The target was a flavodoxin from Solimonas.

Target sequence: MKKQLVVFYSRTGATRRLAHRLAERLDADVEEIFELHPRRGILRCVFDALSGHEPDIAAPLFKASDYERVIVGSPVWAGRVASPVRSYLVAYSETFREVSFFCTCYRHGFSAFADMASLCDRLPRATLMVLASATDVGASVALDGFVRQLASARR

Starting binder: MEILEEFYEEAAKLYKKLAKLYEKVKDGKLKIKVKYFLRELENMMDFLEVVKKSDSVSPEYIKEYIKMFKEAFEEILDFIEELKKYIKKNN

All structures and effects were computed, by comparing modelled interfaces, and none was measured.

The first step paired Y36F in the binder's second helix with A72G in its third. The starting design had no reliable placement on the target, so neither old residue had known contacts. The pair was predicted to stabilize the complex and was kept. F36 settled against target F113, A114, P124 and T127, while G72 only grazed target F110. Dropping the hydroxyl may have suited this largely nonpolar patch, though the two mutations were not tested apart.

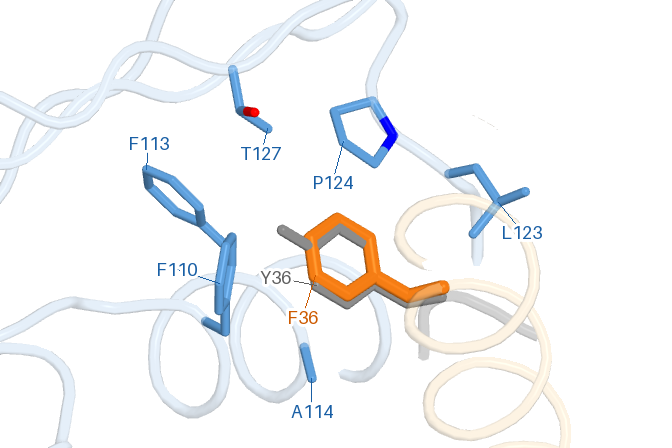
Y36F is shown with target F110, F113, A114, L123, P124 and T127, with the old side chain gray, the new one orange and target residues blue. Here and below, any dashes link polar atoms that lie close in one sampled model; the text goes by what most predictions agree on, which may be fewer bonds.

I32M replaced an isoleucine that rested on target A117, S118 and D121. It was predicted to be harmful and was dropped. Methionine kept those neighbors and also reached target R122 and L123, while binder K35 lost touch with L123. The compact, branched isoleucine perhaps fitted better than a longer, flexible chain.

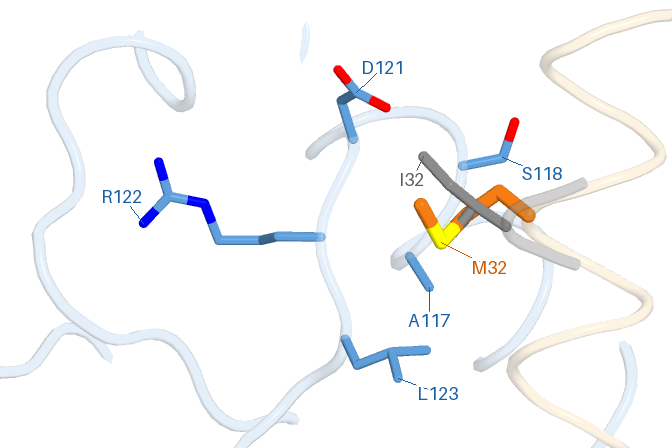
I32M is shown with target A117, S118, D121, R122 and L123.

I32H and F36V together changed that isoleucine and the ring lying on target F113, A114, P124 and T127. The model predicted severe destabilization, and both were discarded. The binder no longer had a dependable position. A more polar residue at 32 and a smaller one at 36 probably weakened the nonpolar contact, though either could have been responsible.

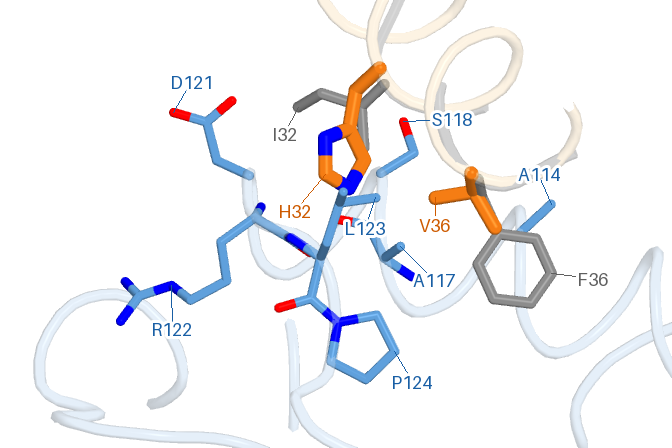
F36V and I32H are laid onto the earlier design's pose, with target A114, A117, S118, D121, L123 and P124.

E75N altered a glutamate that lay against target H108 and F110 and hydrogen-bonded to H108, S111 and the backbone of F110 and S111. It was predicted to destabilize the complex and was not kept. Asparagine made the same contacts, so the lost charge was a plausible cause. These target residues sit at the start of a helix, where exposed backbone NH groups tend to favor a negative partner.

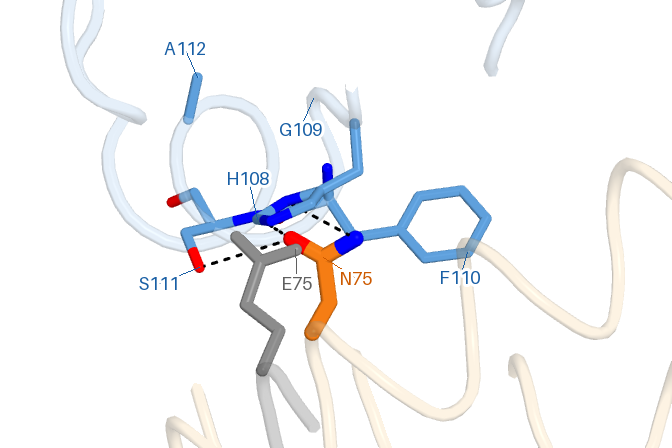
E75N is shown with target H108, G109, F110, S111 and A112.

The next step combined R39W and M68V. Binder R39 had touched target L123 and hydrogen-bonded to the P124 backbone, while M68 only brushed target F110. Predicted to be helpful, the pair joined the best design so far. W39 spread along the target from L123 to T127, and V68 packed against F110. Binder E40 also gained contact with F110 and a hydrogen bond to target T127, although E75 lost its bond to H108. The broad indole and the closer packing around F110 could both have contributed.

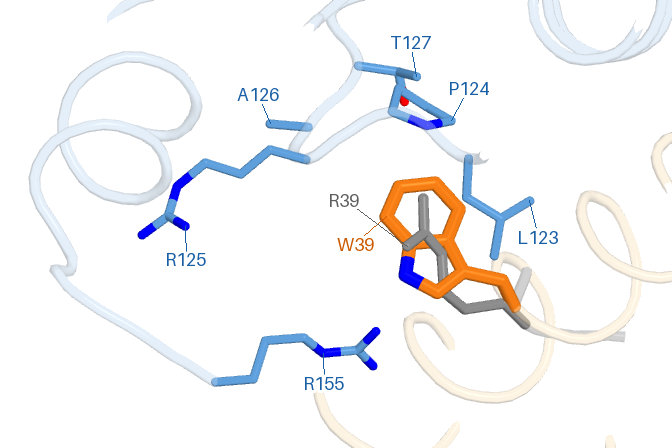
R39W is shown with target L123, P124, R125, A126, T127 and R155.

Y61F removed the hydroxyl from a tyrosine resting on target V141. The prediction was that it harmed the complex, so tyrosine stayed. Phenylalanine still touched V141, but binder V68 lost its packing on target F110. A small shift of the third helix was possible, though the contacts did not explain the hydroxyl's role.

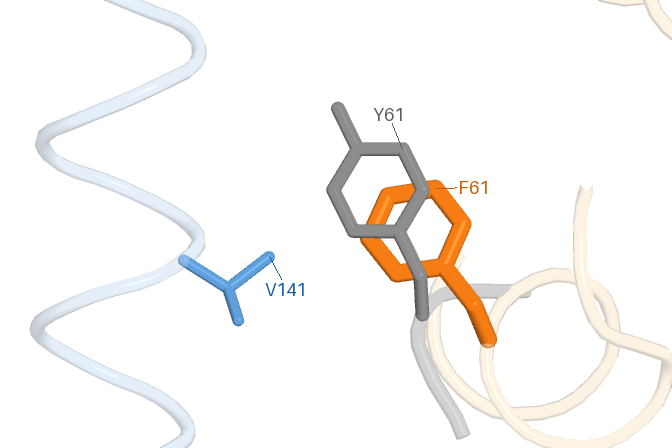
Y61F is shown with target V141.

F37L exchanged a ring that packed against target F110 and A114. This was predicted to destabilize the complex and was set aside. Leucine hardly reached F110, and binder V68 moved from F110 to target L131. Leucine was probably too small to replace the aromatic contact.

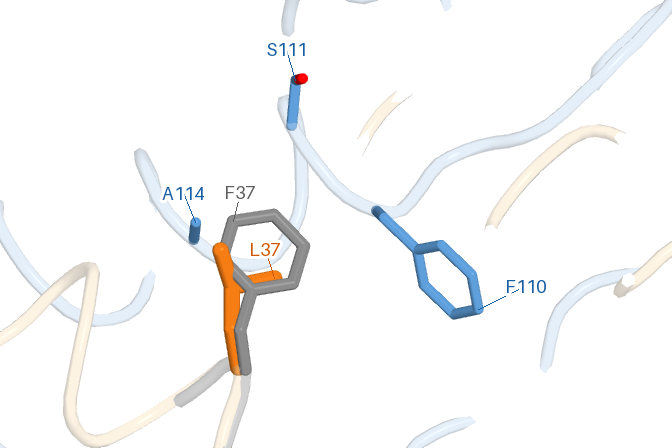
F37L is shown with target F110, S111 and A114.

E71D shortened a glutamate that only skimmed target R107 and H108. It was predicted to be harmless but no real help, and E71 remained. Aspartate formed a salt bridge with R107 and leaned on H108, while binder E75 regained its hydrogen bond to H108. Such polar contacts at the edge of an interface may gain little over contact with water.

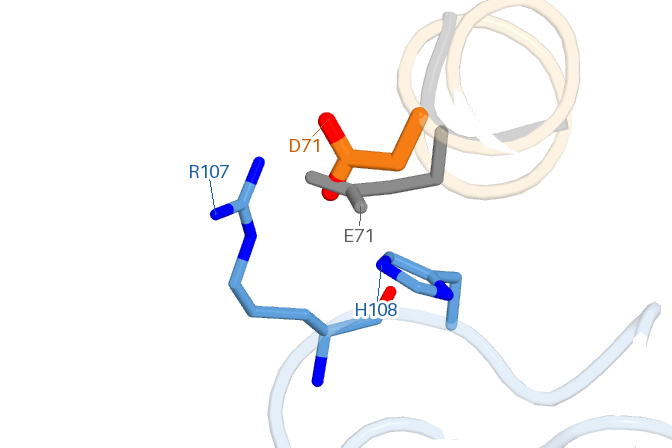
E71D is shown with target R107 and H108.

E40W and E75I came together. Binder E40 had touched target F110 and hydrogen-bonded to T127, while E75 lay on target H108 and F110 and bonded to S111 and the backbone from G109 to S111. The pair was predicted to be very harmful and was discarded. Both new residues kept the packing but lost the hydrogen bonds, and binder F36 and W39 lost contact with target T127 and R125, respectively. Nonpolar side chains probably left the target's polar groups without partners, though the share of each mutation was unknown.

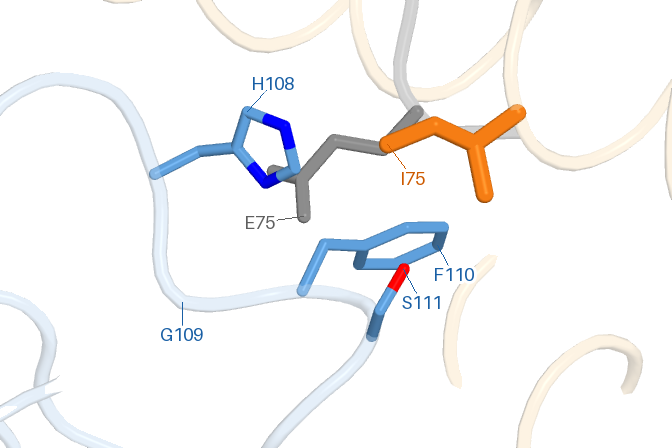
E75I is shown with target H108, G109, F110 and S111.

K33R was then tried with W39Y. Binder K33 lay near target R80, touched A114, D115 and S118, and formed a salt bridge with D115, while W39 covered target L123 to T127. Strong destabilization was predicted, and neither was kept. The model could no longer place the binder reliably. Tyrosine may have covered too little of the tryptophan's site, but the arginine could also have contributed.

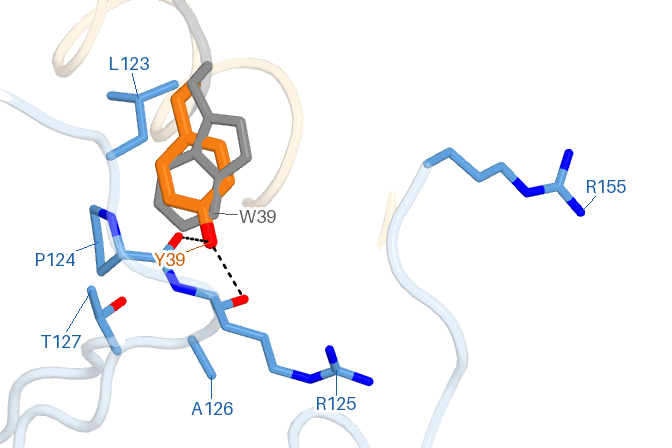
W39Y is shown with target L123, P124, R125, A126, T127 and R155.

I32K and W39V replaced the isoleucine on target A117, S118 and D121 and the tryptophan on L123 to T127. They were predicted to destabilize the complex greatly and were dropped. Again no clear binding position emerged. Removing nonpolar surface at both sites probably cost more than a lysine near D121 could recover.

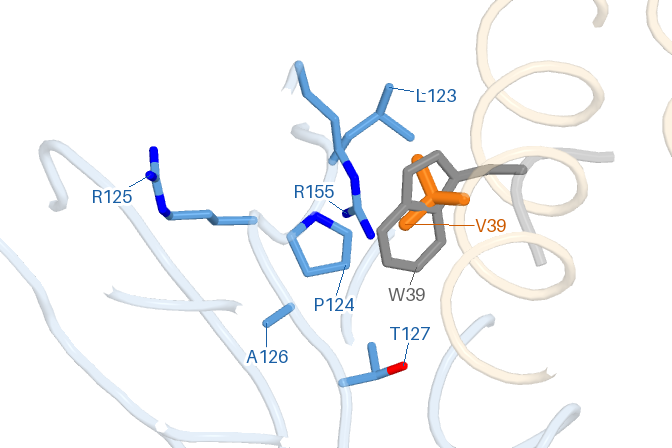
W39V is shown with target L123, P124, R125, A126, T127 and R155.

Another step paired K33R, at the lysine bridging to target D115, with F37Y, at the ring on target F110 and A114. The combination was predicted to be harmful and was not adopted. R33 kept the salt bridge but no longer packed on D115 or S118, and Y37 added a hydrogen bond to target S111. Binder K29 lost its backbone bond to S118, and E75 lost its bonds to the G109 and F110 backbone. The larger side chains may have nudged the binder out of position. Because the binder stayed placed, K33R alone seemed unlikely to explain the earlier loss of placement with W39Y.

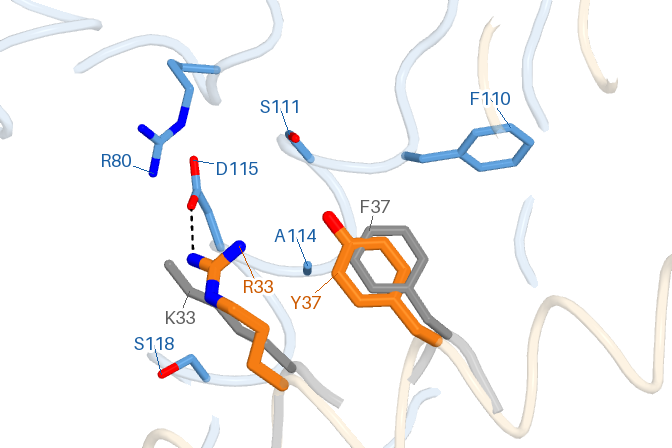
K33R and F37Y are shown with target R80, F110, S111, A114, D115 and S118.

F36Y and F37L changed neighboring rings, with F36 lying on target F113, A114, A117, L123, P124 and T127, and F37 on F110 and A114. The model predicted a less stable complex, so both phenylalanines stayed. Y36 kept its neighbors except L123, while L37 again made little contact with F110. Since F37L was harmful alone, the hydroxyl's own effect remained unclear.

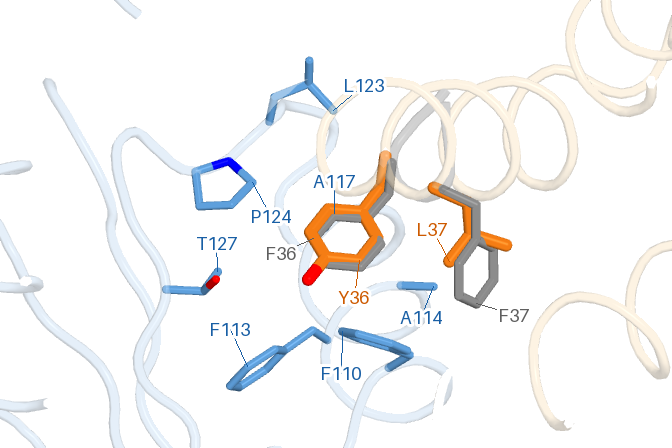
F36Y and F37L are shown with target F110, F113, A114, A117, L123, P124 and T127.

G28R was combined with E75D. Binder G28 had no lasting target contact, while E75 was hydrogen-bonded at the start of the target helix, from G109 to S111. The pair was predicted to stabilize the complex greatly and became part of the best design so far. R28 formed a salt bridge with target D121. D75 bonded to target H108 and the backbone of F110 and S111, and binder E71 came to rest on target L131. The new charge pair, the shorter acid, or both could have accounted for the gain. Unlike asparagine and isoleucine, aspartate preserved the negative charge.

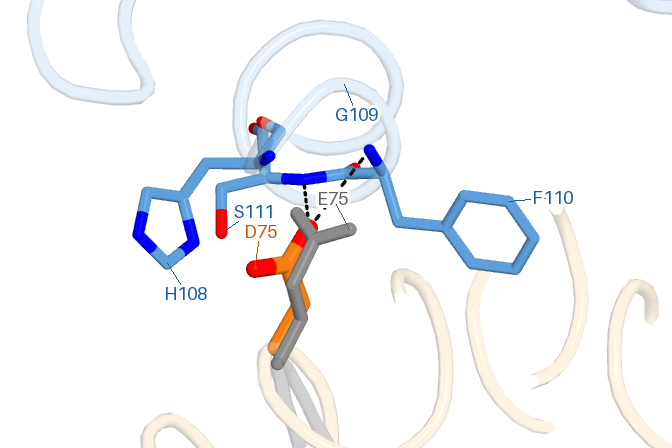
E75D is shown with target H108, G109, F110 and S111.

Y65R replaced a tyrosine with no consistent target contact. It was predicted to be helpful and was kept. Arginine made no lasting contact either, and binder K33 lost its packing and salt bridge with target D115. The contacts did not explain the improvement.

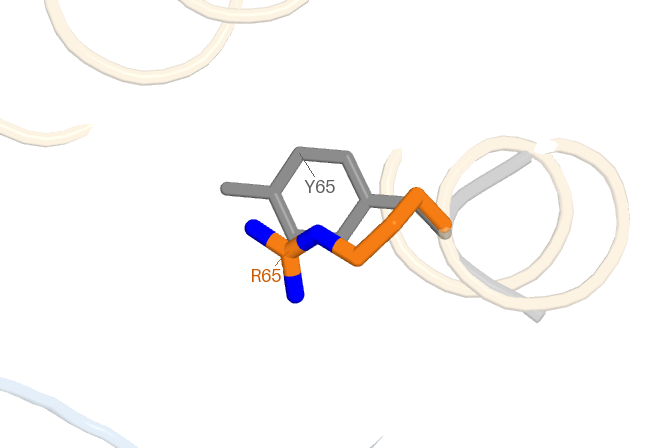
Y65R is shown with no target residue close enough to be drawn.

The best design overall carried G28R, Y36F, R39W, Y65R, M68V, A72G and E75D. It had a confidently modelled interface and was predicted to form a much more stable complex than the start.

Final binder: MEILEEFYEEAAKLYKKLAKLYEKVKDRKLKIKVKFFLWELENMMDFLEVVKKSDSVSPEYIKERIKVFKEGFEDILDFIEELKKYIKKNN

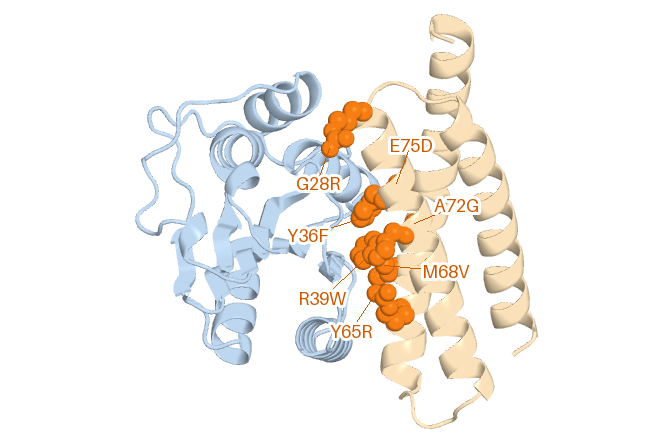
The final complex is shown with the target pale blue, the binder pale orange and the side chains that differ from the start as orange spheres.

For this target, the predictions favored a nonpolar core on the binder's second helix: isoleucine at 32 against target A117 and S118, phenylalanine at 36 between F113 and P124, phenylalanine at 37 on F110, and tryptophan at 39 along L123 to T127. On the third helix, the favored design placed V68 on target F110 and M129, and Y61 on V141. Around this core, the predictions favored an acid at 75 facing the backbone of target F110 and S111, arginine at 28 beside target D121, and glutamate at 40 bonding to target T127. Several of these preferences rested on paired mutations. The predictions argued against shrinking the aromatic residues, replacing I32, removing the Y61 hydroxyl or neutralizing position 75. Added contacts alone did not guarantee a better predicted complex.